# Fitting an antibody to an anti-sigma factor antagonist

How can one binder cover greasy leucines and valines, satisfy the serines between them and accommodate positive charges nearby? That is the problem posed by this largely helical site on an anti-sigma factor antagonist from Leptolyngbyaceae.

The target's sequence: MTTMQTFYPKRILSSSTTGDLLDGITRSLEAGIANILVDFQHVMFMDSTGLSALVVALKRVRAVNGRLALCHLNGQAYMVLEHSGLDKVFEIYEAPEGFDRALANSPGEPLAK

The starting antibody Fv: VH: QVQLKESGPGLVAPSQSLSITCTVSGFSLTSYDVNWVRQPPGKGLEWLGMISYDGSTYYNSALKSRLSISKDNSKSQVFLKMNSLHTDDTARYYCARSFLRVINYWGQGTTLTVSS VL: DIQMTQSPASLSASVGETVTITCRASGNIDDVLAWYQQKQGKSPQLLVYYDFVRADGVPSRFSGSGSGTQYSLKINSLQPEDFGSYYCQHGYSYPFTFGGGTKLEIK

A model of the two together, with the target as the first chain:
């Protein structure tokens, strides 16, 4: 029913890798797929450029009334979000299935966790 | 509870040096950055510099030759030194915590007056 | 270095009005922009960061918007506690810089 596009950032989410992520998300939005999942299963480290790119992505997705979610956050990535206060702003799930269920229940509108 | 508190000399003569200590609690200096910001009486905010969690330092370009920031992680203290003071350096000096380029907690500030 | 040009320098408004404060960066700052409120005799306090994210406890009548080099803080339905000074600040690159400030006064 609801189309979702998943992105898998590399081991380090930083200045060298954020351009590819943002370009990919932008192409998905241009193709009309506005439910975006960023799966952190390969990510070991995220710096300030990585964090900034996620915020830019959220802004772009919200501009087309889409939803952006994150999943499989490790301790370091979650700590970065928590220390910046952004853990309260992003939709975060343990695994992709959480976002799939949220979309099925309320397409285009985030569920309370 | 995150707290920062500045302690400085209050009054200093021109051409002398300033030394201000920021004592922090409720967080580790190995996890967060600390910035120095000043505000002359009746004027706006001016960023002076910062020391990051890993010890790297960055400075206001116009003041760089006069500034030095250091810290002691075990004592939870950050230090600002400024040389060759003149009356235009009269201001309230703040230390402020940041994480990944966002300043989110400020000390109460300490006033420095540079007067002969 | 990136400079922040903030306007207006001062603004008079009545309780209940909506006001907008603007900041222009001399180069692209990719939404790495914060807004601070400073009440008379007090330290600055964070209102908004990354352009649009409100800090904890900040009322929804405060909203940030913008992109690239042009950014705004909008305050809807002004309350008595909103009067004071406002500063923007970029964190995109070192050095960080503040805007010149906006003093918001009761009309």

H: and L: mark the antibody's heavy and light chains, each numbered sequentially; residues without a prefix belong to the target. Every structure and change in binding here is computed, not measured.

At the start, H:Y32 and the CDR-H3 loop cover S48, L51, V80, H83 and S84. Light-chain residues in and beside CDR-L2 lie against V55 and L86, while L:D31 and L:D51 form salt bridges with K59. Each mutant is built on the working design, the best so far, and compared with it.

## 1. Light position 92

True or false: with L:Y92G, predicted binding falls below that of the starting design.

False; it improves, and this mutant becomes the working design. Neither tyrosine nor glycine at this CDR-L3 position steadily touches the target, and L:Y50 loses its contact with S52, so the contacts do not explain the gain.

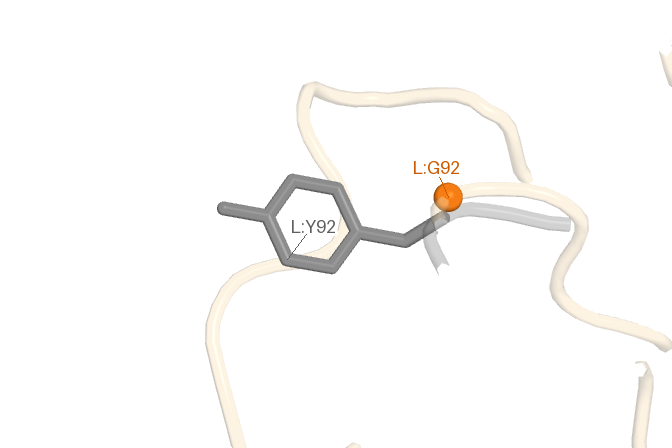
L:Y92G, with no target residue near enough to draw; close-ups show old side chains gray, new ones orange and target residues blue. Here and below, any dashes link polar atoms that lie close in one sampled model; the text counts only contacts that most of the models share.

## 2. Both third loops

Should we expect H:F99L/H:R101K/L:G91I to leave binding intact, or change it?

Change it, greatly for the worse, the prediction says. H:L99 keeps H83 but loses the phenylalanine's contacts with V80 and S84. H:K101 touches S48 without the arginine's hydrogen bond, and L:91 makes no steady contact either way. No single swap can be blamed.

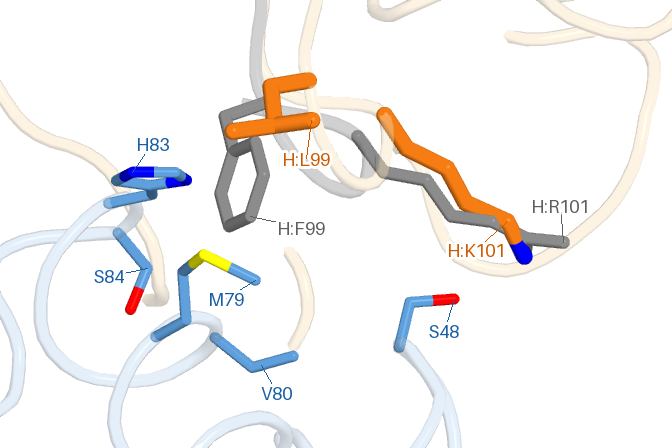
H:F99L and H:R101K beside S48, V80, H83 and S84.

## 3. Light position 29

What is the expected outcome of L:I29E?

Binding is likely impaired. Neither residue at this CDR-L1 position steadily touches the target, so the effect seems indirect. L:D31 loses its salt bridge to K59 and H:F99 leaves V80 and S84, although L:V32 gains packing on S52 and L:D51 on K59.

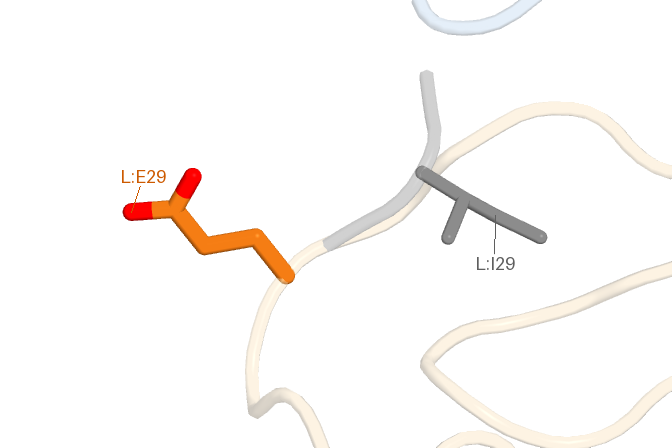
L:I29E, with the old binder laid onto the new pose and no target residue in range.

## 4. CDR-H1, CDR-H3 and CDR-L1

Does H:Y32N/H:L100I/L:D31Y retain less predicted affinity than the working design?

Yes, it retains less. The smaller H:N32 loses the ring's contact with H83, and H:I100 trades V80 for L51. L:Y31 lies against V56 and K59 but, being neutral, cannot replace the aspartate's salt bridge. Any of these could contribute.

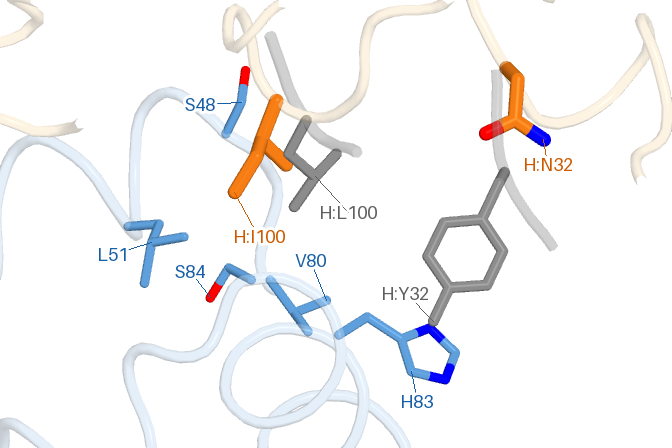
H:L100I and H:Y32N near S48, L51, V80 and H83.

## 5. CDR-H1 and the light framework

True or false: with H:S31L/H:Y32F/L:Y49K, the binder is predicted to hold the target less well.

True. H:31 makes no steady contact before or after, and H:F32 still packs on H83. L:K49 keeps the hydrogen bond to the S84 backbone but loses the tyrosine's packing on L86, a plausible though unisolated cause.

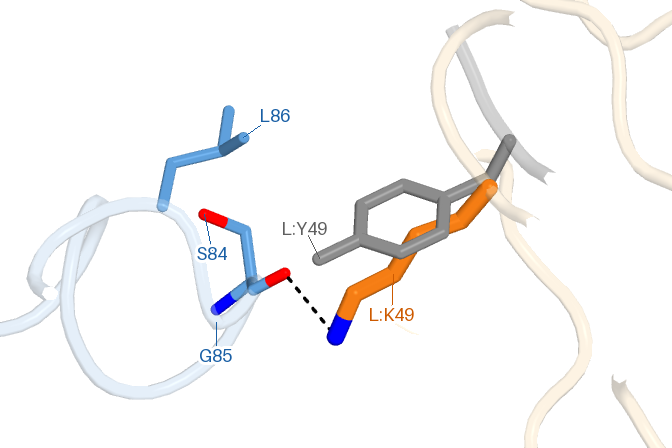
L:Y49K beside S84, G85 and L86.

## 6. Heavy position 104

Is H:N104D expected to alter binding?

No, it leaves predicted binding about the same and is not kept. Neither the amide nor the acid at this CDR-H3 position steadily touches the target, though L:Y50 regains S52.

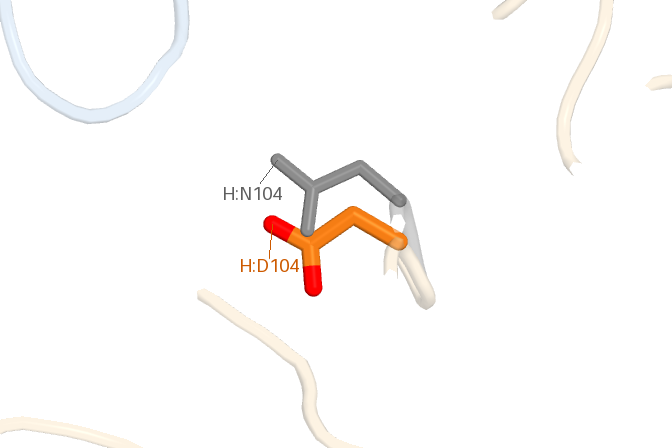
H:N104D, with no target residue near enough to draw.

## 7. Light positions 49 to 51

How is L:Y49M/L:Y50T/L:D51L expected to compare with the working design?

Binding is likely severely impaired, and the mutant cannot be placed reliably on the target. The swaps remove L:Y49's hydrogen bond to S84, L:Y50's ring against L51, V55 and L86, and L:D51's charge opposite K59. Losing all three probably strips away too much of the interface.

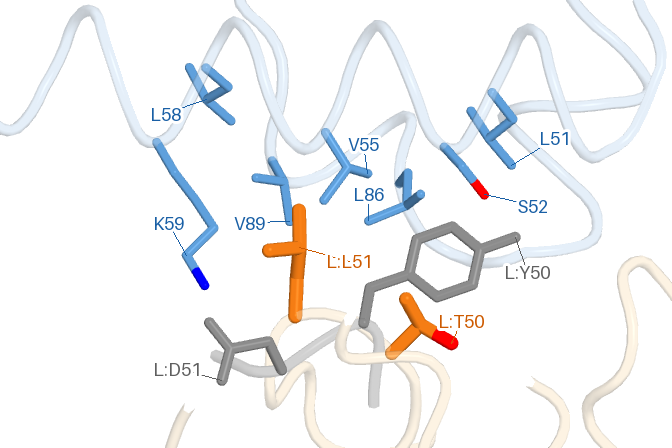
L:Y50T and L:D51L with L51, V55, K59 and L86.

## 8. CDR-H1, CDR-H3 and CDR-L2

Does predicted affinity drop with H:S31E/H:R101K/L:F52L?

Yes, it drops. H:E31, like the serine, has no steady partner, and L:L52 preserves the phenylalanine's contacts with V55 and K59. H:K101 only grazes S48, losing the hydrogen bond. That is the clearest contact change, but the swaps' effects cannot be separated.

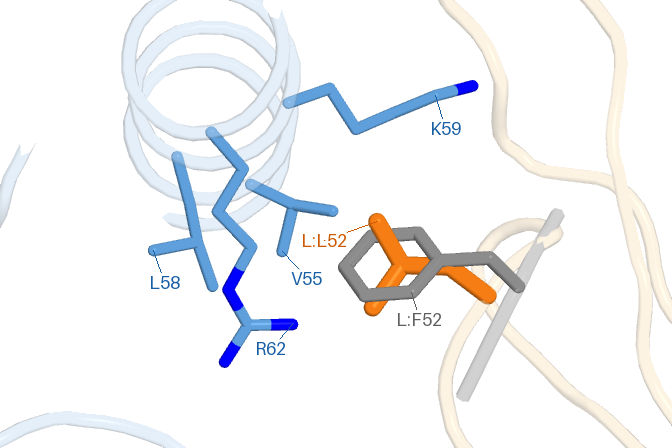
L:F52L beside V55, L58, K59 and R62.

## 9. CDR-H3, CDR-L1 and CDR-L3

True or false: H:L100D/L:D31L/L:G92H weakens predicted binding.

True. Where leucine packed on S48 and V80, H:D100 merely brushes S48 and L51; a carboxylate probably suits that greasy patch poorly. L:L31 touches S52 and V56, but K59 loses its salt bridges to both L:31 and L:D51. L:H92 adds no steady contact.

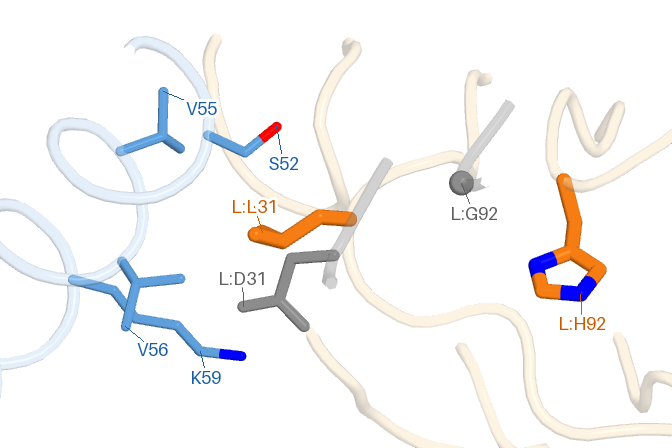
L:D31L and L:G92H, with S52, V55, V56 and K59.

## 10. Light position 49

Should L:Y49D leave predicted binding intact, or change it?

It changes it, much for the worse, and no dependable pose emerges. This framework tyrosine both hydrogen-bonds to the S84 backbone and packs on L86. A short, charged aspartate probably does neither job, which fits the poorer results of mutants with lysine or methionine here.

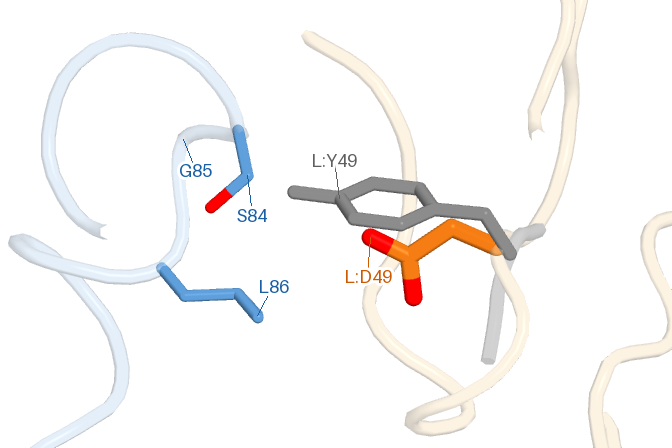
L:Y49D laid onto the earlier design's pose, beside S84, G85 and L86.

## 11. Light position 51

What outcome is expected from L:D51W?

Binding is likely far weaker, with the mutant's position on the target left uncertain. Tryptophan is bulky and cannot form the aspartate's salt bridge with K59. Since the mutant with leucine here also fared badly, the missing charge may matter as well as size.

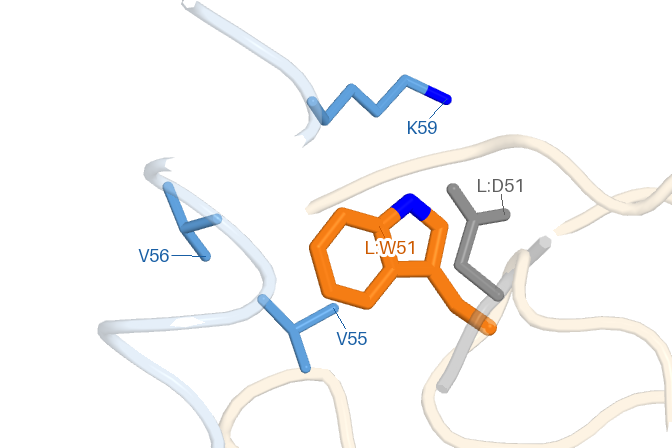
L:D51W near V55, V56 and K59.

## 12. CDR-H2 and CDR-H3

Does H:Y53S/H:F99L/H:N104D retain less predicted affinity than the working design?

No, it holds more and becomes the working design. H:53 and H:104 have no steady contacts before or after. H:L99 again keeps only H83, while H:L100 gains S84 and L:D51 adds packing on K59. The ring at H:99 thus appears dispensable, though no one swap earns the credit.

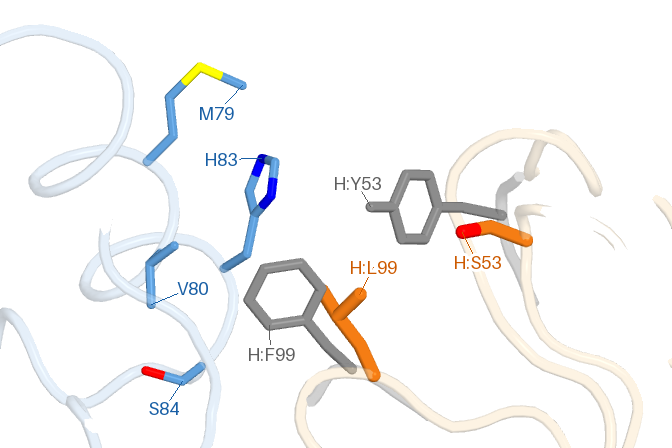
H:F99L and H:Y53S, with M79, V80, H83 and S84.

## 13. CDR-H2, CDR-L1 and CDR-L2

True or false: with H:S53G/L:D31L/L:D51T, the binder is expected to grip less well.

True, far less well, and no convincing complex is found. H:S53 had no steady contact, but both aspartates packed on K59 and paired with its charge. Replacing them with neutral side chains is the likeliest cause.

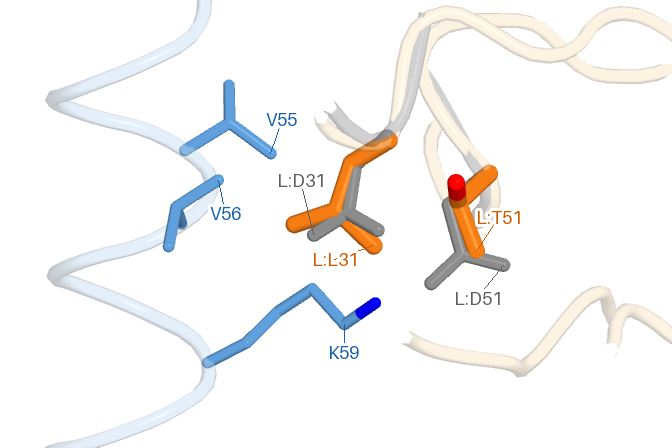
L:D31L and L:D51T laid onto the earlier design's pose, near V55, V56 and K59.

## 14. Heavy 100, light 52 and 53

Should we expect H:L100D/L:F52L/L:V53L to preserve binding, or change it?

Change it, sharply for the worse; the model cannot settle on a pose. H:L100 had covered S48, L51, V80 and S84, while L:F52 touched K59 and V89, and L:V53 touched L86 and V89. Charge at H:100 is again suspect, but the two leucines may also fit poorly.

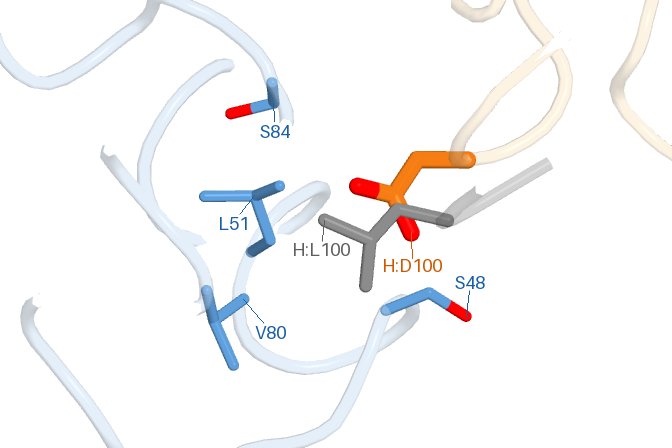
H:L100D among S48, L51, V80 and S84.

## 15. Heavy 101, light 29 and 91

What is the expected outcome of H:R101K/L:I29E/L:G91I?

Binding is likely much improved, and all three swaps are kept. H:K101 now preserves the hydrogen bond to S48, while L:29 and L:91 still lack steady contacts. L:D30 gains a salt bridge to R60, L:D31 a backbone hydrogen bond to K59, and L:V32 packing on V55. These gains may outweigh the contacts lost by H:L100 (L51, S84) and L:D31 (V56). Each swap appeared earlier in a poorer mutant, so context seems decisive.

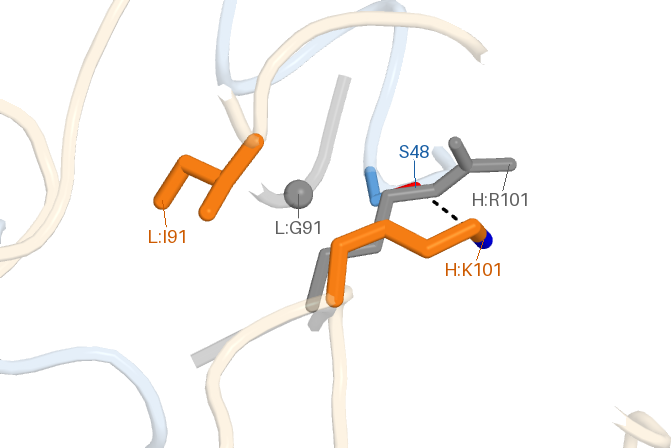
H:R101K and L:G91I, with S48.

## What does this target want?

The best design is mutant 15, confidently placed and predicted to bind far better than the start. It carries H:Y53S/H:F99L/H:R101K/H:N104D and L:I29E/L:G91I/L:Y92G.

Its sequence: VH: QVQLKESGPGLVAPSQSLSITCTVSGFSLTSYDVNWVRQPPGKGLEWLGMISSDGSTYYNSALKSRLSISKDNSKSQVFLKMNSLHTDDTARYYCARSLLKVIDYWGQGTTLTVSS VL: DIQMTQSPASLSASVGETVTITCRASGNEDDVLAWYQQKQGKSPQLLVYYDFVRADGVPSRFSGSGSGTQYSLKINSLQPEDFGSYYCQHIGSYPFTFGGGTKLEIK

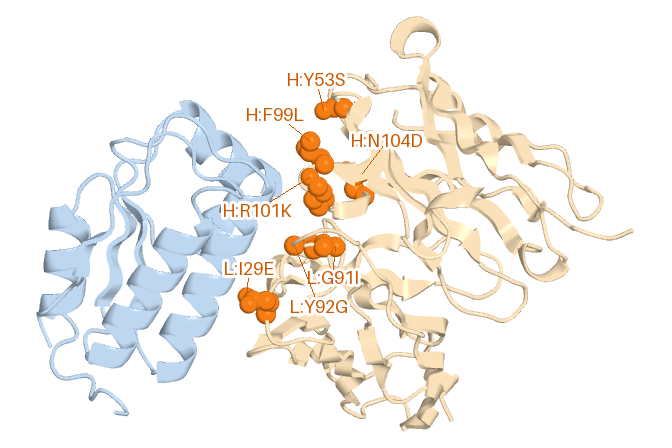
The final complex, with the target pale blue, the binder pale orange and side chains that differ from the start as orange spheres.

The predictions favor an aromatic and hydrophobic core: L:Y49 bonded to the S84 backbone, L:Y50 across L51, V55 and L86, L:F52 on V55 and K59, and L:V53 on L86. In the heavy chain, they favor leucine at H:100 against S48 and V80, and a hydrogen-bond donor at H:101 for S48. For the target's positive charges they favor aspartates, with L:D51 pairing with K59, L:D31 close by and L:D30 reaching R60.

Single swaps argue most directly against aspartate at L:49 and tryptophan at L:51. Combined swaps also caution against charge at H:100 and against losing the acid at L:31. Positions without steady contacts can still shift predicted binding, so each swap is best judged in the design that will carry it.